# Mutating a nanobody against a DUF507 protein

The surface this nanobody covers is mostly helical, with a short turn between the helices. It mixes leucine, isoleucine and methionine side chains with polar and charged groups, and it belongs to a DUF507 domain-containing protein from unclassified Acidobacteriota.

Target sequence: MALRREYVRFLSVKVAEELQKQEMIAVPEALDLAEQVFQVMDTEVNLEHRIDDEVRSLLNQYQDQMRQSGASYQEMFKLIKNKLVKERKLVL

Starting nanobody: QVQLQESGGGLVQPGGSLRLSCAASGSLSDLLLMGWYRQPPGKQREWVATILDNGNTNYADSVKGRFAISRDNAKNTVYLQMNDLKPEDTAVYYCNALSLSFISWGQGTQVTVSS

Predicted structure:
């Protein structure tokens, strides 16, 4: 996890540096752009992990009902995840 | 919130059949599952059957092969077909719904299996 986030920041800096090299932006704008690119990329790369964490939180809330319903943890995980993805129109 | 309305209970002889209905209304988009529970006289409420939003079904061992749960999406109604009914199936049957944000219960419908 930390490795992925560090790599995303590395790529974001490289994108901004290349735009600066090609004289498409100035140095101060390159620093701001690198941070903006990082925020967008980090959000997208970590999106599935964030969704999975939310699903686990909901499963903890439903633990008693899930046990009573005959549905397995895995069935409920997939169901909740699919519902969240569809509701929020996500691409994972 | 989802509102649940049960119907179809009654008195039936052993070996007979009944179909329970549970009509759901309200905010249905985040619904995860619906199911049936029952409370026999003098006993705790027990799970009977569940239908997940993806169509998968699960049954308690005591009713497998005799009961079938189904859903009519056009009517937002879940059914419990009960065949080969036995005196031990006598109970108040409750419809239940679980969503991302809430749990709802119906008021219950009485099923009595007696000669």
């Amino acid at each position: 996890m930390a490795l992925r986030r560090e790599y995303v920041r590395f790529l974001s800096v490289k994108v901004a540096e290349e735009l600066q090299k090609q004289e498409m932006i100035a140095v101060p704008e390159a620093l701001d752009l690198a941070e903006q690119v990082f925020q967008v990329m980090d959000t997208e790369v970590n999106l599935e992990h964030r969704i999975d964490d939310e699903v686990r939180s909901l499963l903890n809330q439903y633990q008693d009902q899930m046990r009573q319903s005959g549905a397995s943890y895995q069935e409920m995980f997939k169901l909740i995840k699919n519902k969240l993805v569809k509701e929020r129109k996500l691409v994972l | 919130q989802v509102q649940l309305q049960e119907s179809g209970g009654g008195l039936v002889q052993p070996g007979g059949s009944l179909r329970l209905s549970c009509a759901a209304s309200g905010s249905l988009s985040d619904l995860l599952l619906m199911g049936w529970y029952r409370q026999p006289p003098g006993k705790q409420r027990e799970w009977v059957a569940t239908i997940l939003d993806n169509g998968n079904t699960n049954y308690a061992d005591s009713v497998k092969g005799r009961f079938a749960i189904s859903r009519d999406n056009a009517k937002n109604t879940v059914y419990l077909q009960m065949n080969d009914l036995k005196p031990e199936d006598t109970a108040v049957y409750y419809c239940n719904a679980l969503s991302l944000s809430f749990i709802s219960w119906g008021q219950g419908t009485q099923v009595t299996v007696s000669s």

Numbering is sequential along each chain, with no antibody scheme applied. Every structure and outcome here comes from computation, and nothing was measured in a laboratory.

At the start, the nanobody's CDR1 and CDR3 loops meet target Tyr62 and the helix bearing Met76 through Leu84. CDR2 and the framework cover the turn around target Ser69. Each design mutates the incumbent, the best nanobody up to that point, and is compared with it.

## Leu32Met and Leu98Ser

This pair is predicted to diminish binding. In the incumbent, CDR1 Leu32 rests on target Met76, Leu79 and Ile80, and CDR3 Leu98 on target Tyr62. The mutant cannot be placed reliably, so its contacts are unknown. Serine's smaller nonpolar surface or methionine's flexibility could be responsible.

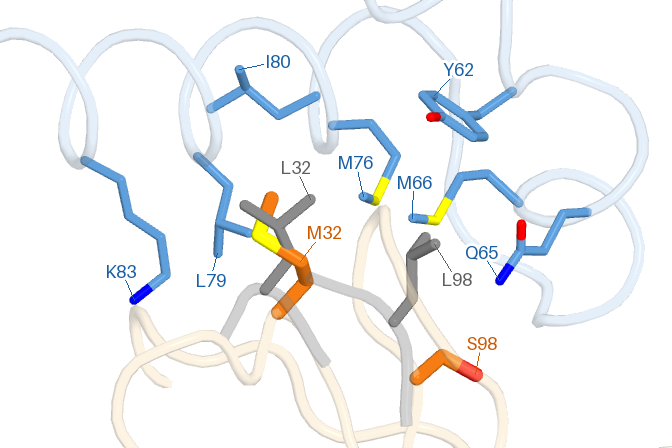
Leu32Met and Leu98Ser near target Tyr62, Met76, Leu79 and Ile80, with old side chains gray, new ones orange and target residues blue. These views use one predicted model apiece and draw its polar contacts as dashes; some don't hold up in repeat predictions, and the text doesn't count them.

## Leu52Thr and Ser99Gly

Predicted binding stays about level with Leu52Thr and Ser99Gly. In CDR2, the shorter threonine keeps target Leu79 but gives up Ala71 and Glu75. CDR3 position 99 only grazes target Tyr62 with either residue. The lost contacts seem dispensable, and the incumbent stays.

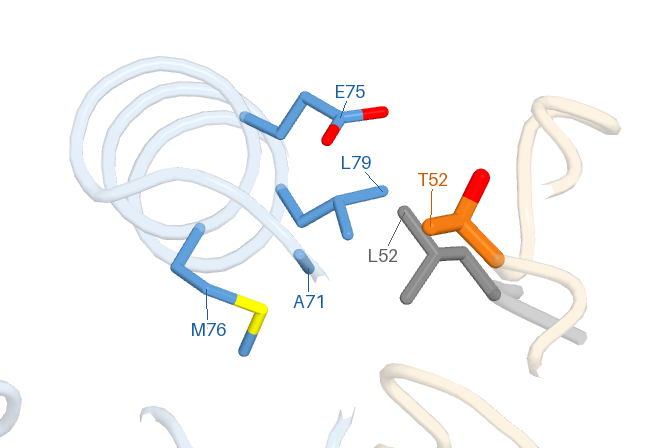
Leu52Thr beside target Ala71, Glu75, Met76 and Leu79.

## Ser29Gln and Ile103Thr

Together, these mutations are computed to be neutral. CDR1 position 29 hydrogen-bonds to target Lys83 through its backbone, which glutamine does as readily as serine. In CDR3, Thr103 largely withdraws from target Gln65. Nanobody Asp30 also comes close to the like-charged target Glu87. Neither mutation is kept.

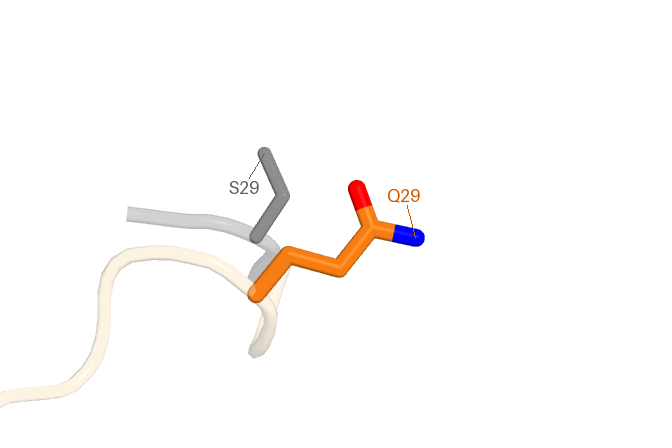
Ser29Gln, with no target residue near enough to be drawn.

## Asp30Thr

Asp30Thr is predicted to boost binding. The CDR1 aspartate merely brushes target Lys83, whereas threonine settles against Glu87. Removing a negative charge near a glutamate plausibly relieves repulsion. Framework Tyr37 also gains a hydrogen bond to target Gln68. This design becomes the incumbent, and Thr30 is carried forward.

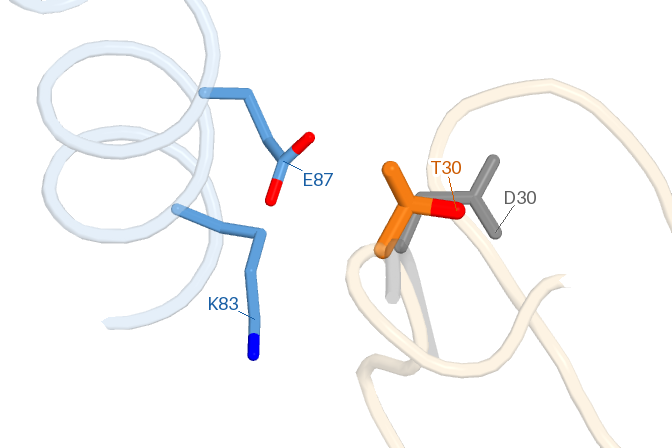
Asp30Thr beside target Lys83 and Glu87.

## Asp53His and Leu100Ala

The combination is computed to be strongly unfavorable, and no dependable binding geometry emerges. In the incumbent, CDR2 Asp53 forms a salt bridge with target Lys83, while CDR3 Leu100 lies against Lys83 and Leu84. Histidine lacks the negative charge and alanine the reach, so either could explain the loss.

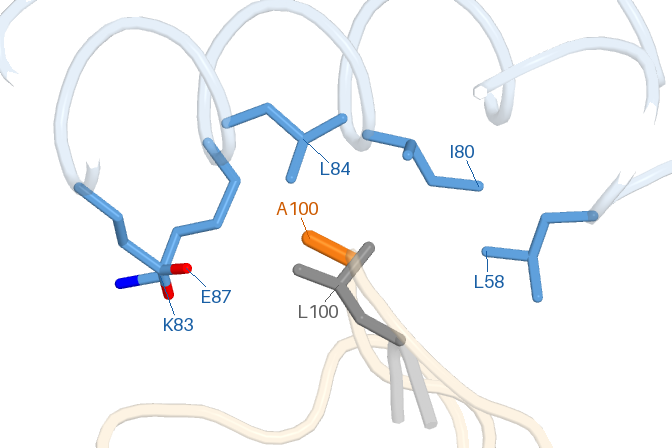
Leu100Ala facing target Ile80, Lys83, Leu84 and Glu87.

## Asn58Ser and Leu100His

Here predicted binding is greatly diminished, and the nanobody's position is left uncertain. CDR2 Asn58 normally touches target Gly70, which serine may be too short to reach. Histidine puts a polar ring where Leu100 meets nonpolar atoms of target Lys83 and Leu84. The two effects cannot be separated.

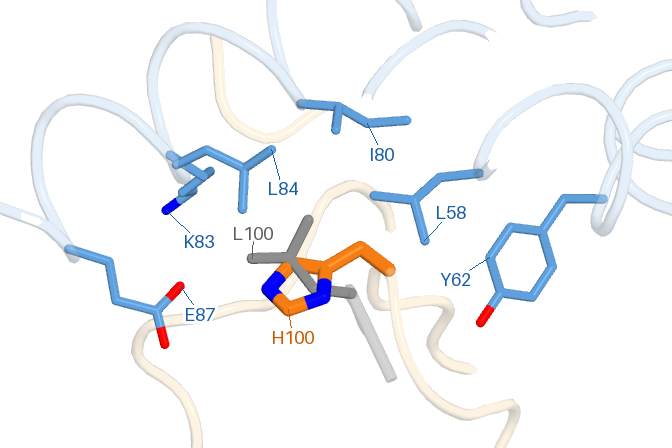
Leu100His among target Tyr62, Ile80, Lys83 and Leu84.

## Leu100Val

On its own, Leu100Val is computed to be unfavorable. Valine still touches target Leu84, but loses leucine's contact with Lys83 and its backbone hydrogen bond to Tyr62. Being nonpolar is apparently not enough: the site seems to need leucine's length and shape, a reading that also fits the alanine and histidine designs.

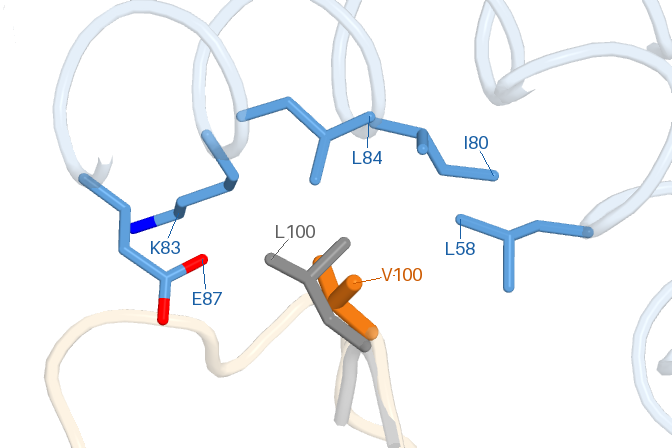
Leu100Val near target Ile80, Lys83 and Leu84.

## Leu32Ile

Leu32Ile makes no appreciable difference to predicted binding. The isomer keeps target Leu79 and Ile80 but releases Lys83, suggesting that this nonpolar patch accepts either branching pattern. Nanobody Thr50 loses its hydrogen bond to the target Ser69 backbone, while Leu100 gains contact with target Glu87. The incumbent is unchanged.

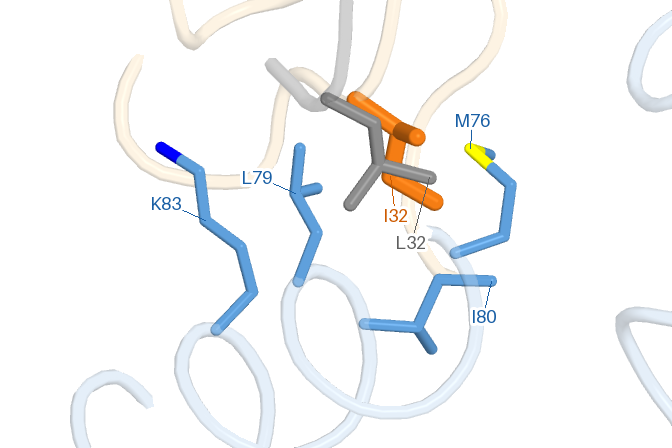
Leu32Ile against target Met76, Leu79, Ile80 and Lys83.

## Leu33Val and Leu98Tyr

These two mutations are predicted to diminish binding. CDR1 position 33 retains target Met76 as valine. Leu98 sits against target Tyr62 and Met66, but tyrosine leaves both for Gln65. The ring may fit that nook poorly, although a contribution from valine cannot be excluded.

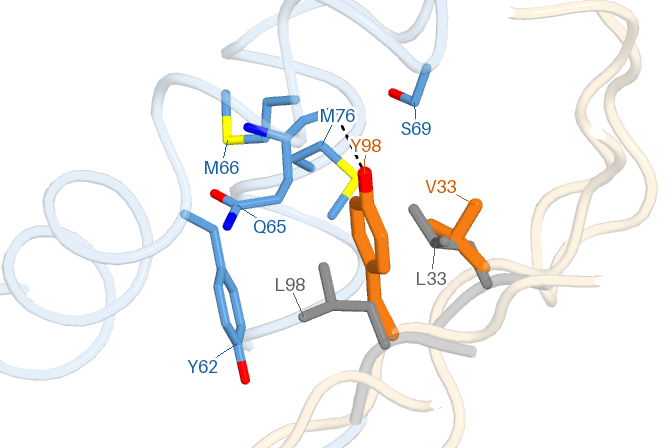
Leu98Tyr and Leu33Val near target Tyr62, Gln65, Met66 and Met76.

## Asp53Val

The computed effect of Asp53Val is unfavorable. Valine preserves the contact with target Leu79 but cannot form the salt bridge to Lys83, and nanobody Asn56 loses a hydrogen bond to target Glu75. This single mutation suggests that the charge matters, in line with the design containing Asp53His.

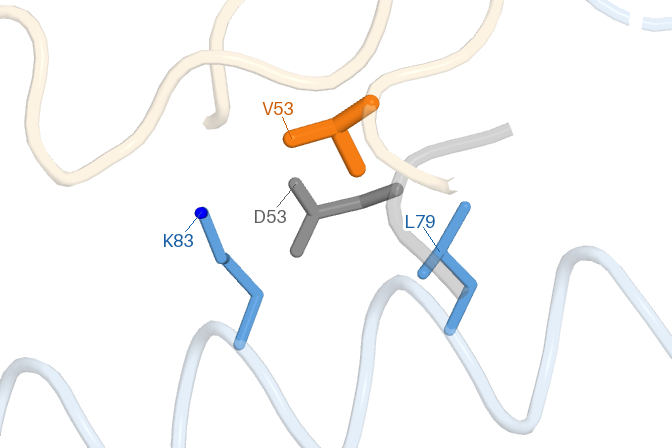
Asp53Val beside target Leu79 and Lys83.

## Thr50Ile

Thr50Ile is predicted to diminish binding sharply. Both residues at this CDR2 position touch target Ser69, but isoleucine has no hydroxyl to bond with its backbone. The hydrogen bond from nanobody Tyr37 to target Gln68 also disappears. Since Leu32Ile loses the Ser69 bond without penalty, extra nonpolar bulk against the turn may be part of the cost.

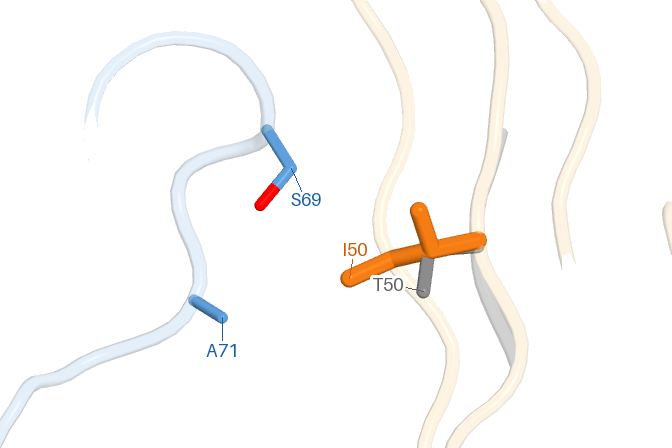
Thr50Ile next to target Ser69 and Ala71.

## Leu98His and Phe102Gly

This CDR3 pair is computed to be unfavorable. Like tyrosine, His98 trades target Tyr62 and Met66 for Gln65. Gly102 loses the backbone hydrogen bond that Phe102 makes to Tyr62, perhaps because the loop loosens. Nanobody Tyr37 also parts from target Gln68. Either mutation may contribute.

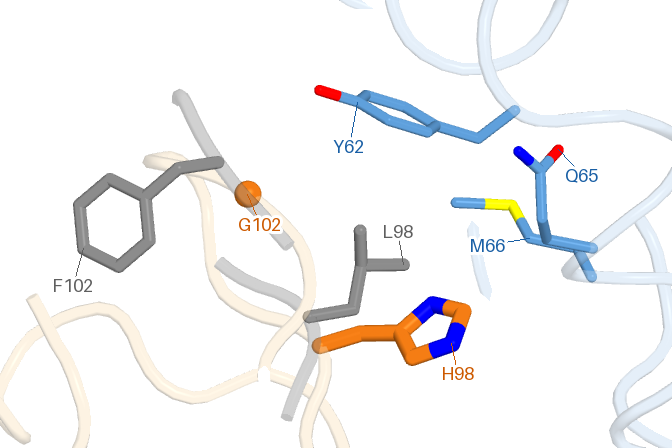
Leu98His and Phe102Gly near target Tyr62, Gln65 and Met66.

## Asn58Asp and Leu100Ala

A large drop in predicted binding follows Asn58Asp and Leu100Ala, with no trustworthy placement of the nanobody. Aspartate adds a charge where Asn58 touches target Gly70, and alanine removes most of the side chain covering target Lys83 and Leu84. The valine result makes position 100 a likely contributor, without clearing position 58.

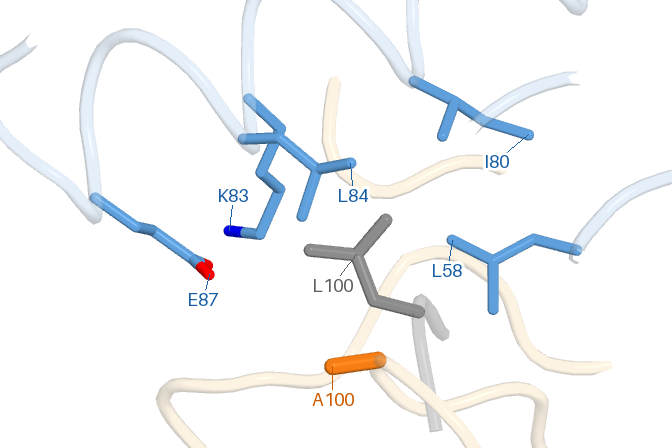
Leu100Ala opposite target Leu58, Ile80, Lys83 and Leu84.

## Thr30Ser and Leu98Tyr

Binding is predicted to diminish with this pair. Serine, lacking threonine's methyl group, loses target Glu87. Tyr98 again leaves target Tyr62 and Met66, this time hydrogen-bonding to the Gln65 backbone. The new bond apparently does not offset the losses, which cannot be assigned to one mutation.

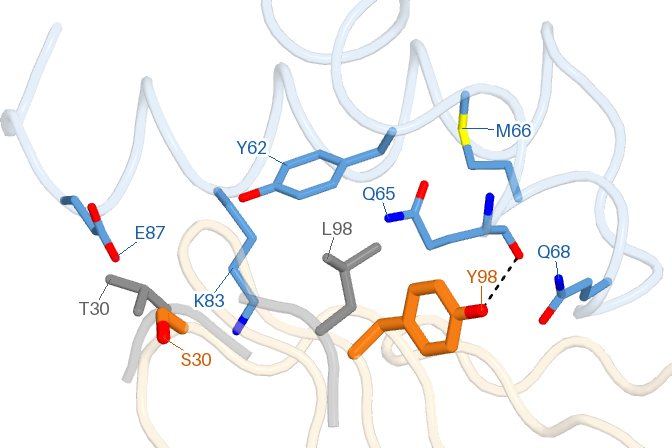
Leu98Tyr and Thr30Ser near target Tyr62, Gln65, Met66 and Glu87.

## Leu32Ile and Ser99Thr

Leu32Ile with Ser99Thr is computed to be favorable. Ile32 keeps only target Ile80, and Thr99 has no persistent target contact. Elsewhere, nanobody Leu33 shifts from target Met76 to Gln65, and Leu52 gains target Ser69 and Met76.

Because Leu32Ile alone is neutral in the same incumbent, threonine appears to matter, possibly in concert with isoleucine. Its contacts do not explain why, though its branched side chain might shape CDR3. Both mutations enter the new incumbent.

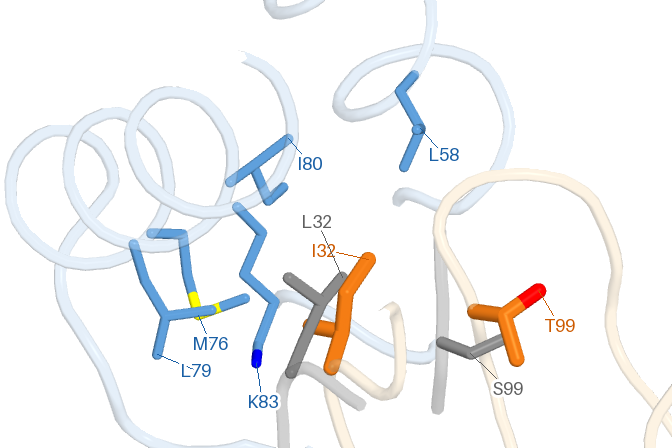
Leu32Ile and Ser99Thr, with target Leu58, Met76, Leu79, Ile80 and Lys83.

## Asn56Arg and Ser101Tyr

The pair is predicted to boost binding. In the incumbent, CDR2 Asn56 makes no lasting contact, and CDR3 Ser101 only skims target Tyr62. Arg56 reaches target Ala71 and forms a salt bridge with Glu75, while Tyr101 lies against target Glu87. Nanobody Asn54 also gains a hydrogen bond to Glu75. The larger side chains seem to extend the interface at its edges, though neither can be credited alone. Both are kept.

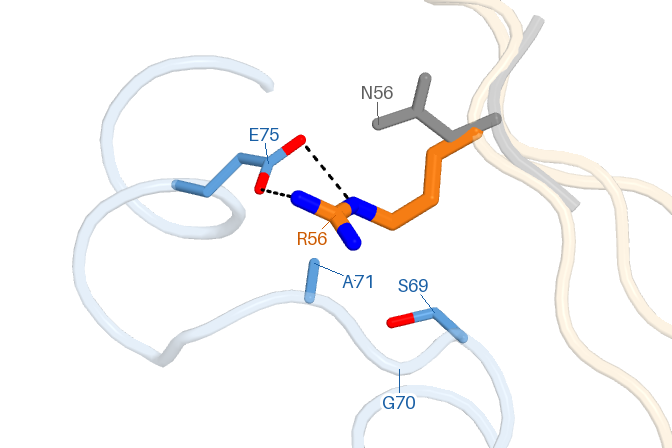
Asn56Arg near target Ser69, Gly70, Ala71 and Glu75.

## The resulting nanobody

The best design overall carries Asp30Thr, Leu32Ile, Asn56Arg, Ser99Thr and Ser101Tyr. It is predicted to bind far better than the starting nanobody, although confidence in its modelled interface is only moderate.

Final sequence: QVQLQESGGGLVQPGGSLRLSCAASGSLSTLILMGWYRQPPGKQREWVATILDNGRTNYADSVKGRFAISRDNAKNTVYLQMNDLKPEDTAVYYCNALTLYFISWGQGTQVTVSS

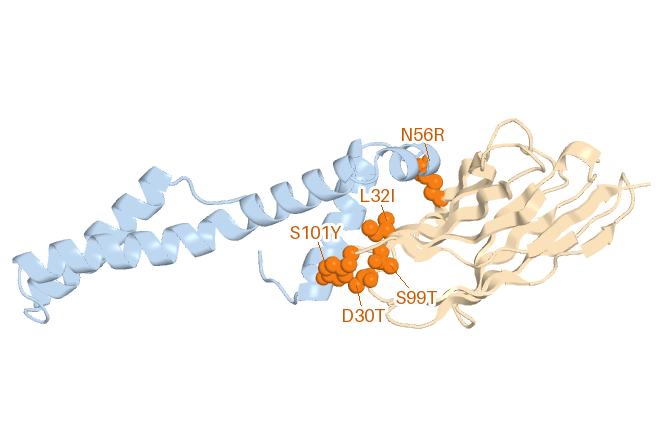
The whole final complex, with the target pale blue, the nanobody pale orange and side chains that differ from the start as orange spheres.

## What this target wants from a binder

The predictions favor branched nonpolar side chains on the helical face: leucine at nanobody position 100 against target Lys83 and Leu84, and leucine or isoleucine at 32 against Ile80. They also favor leucine at 98 beside target Tyr62, although its replacements were only tried alongside other mutations.

Around these, they favor matched charges and well-sized polar groups. Nanobody Asp53 pairs with target Lys83, neutral Thr30 suits target Glu87, and Thr50 sits at the turn by target Ser69, near the framework contacts with Gln68. Arg56 facing target Glu75 and Tyr101 facing Glu87 are supported as a pair, and Thr99 is supported in the presence of Ile32.

The changes to avoid, on these predictions, are shortening Leu100, removing the charge at 53, putting a larger nonpolar residue at 50 and placing an acid at 30. Rings at position 98 also look unpromising.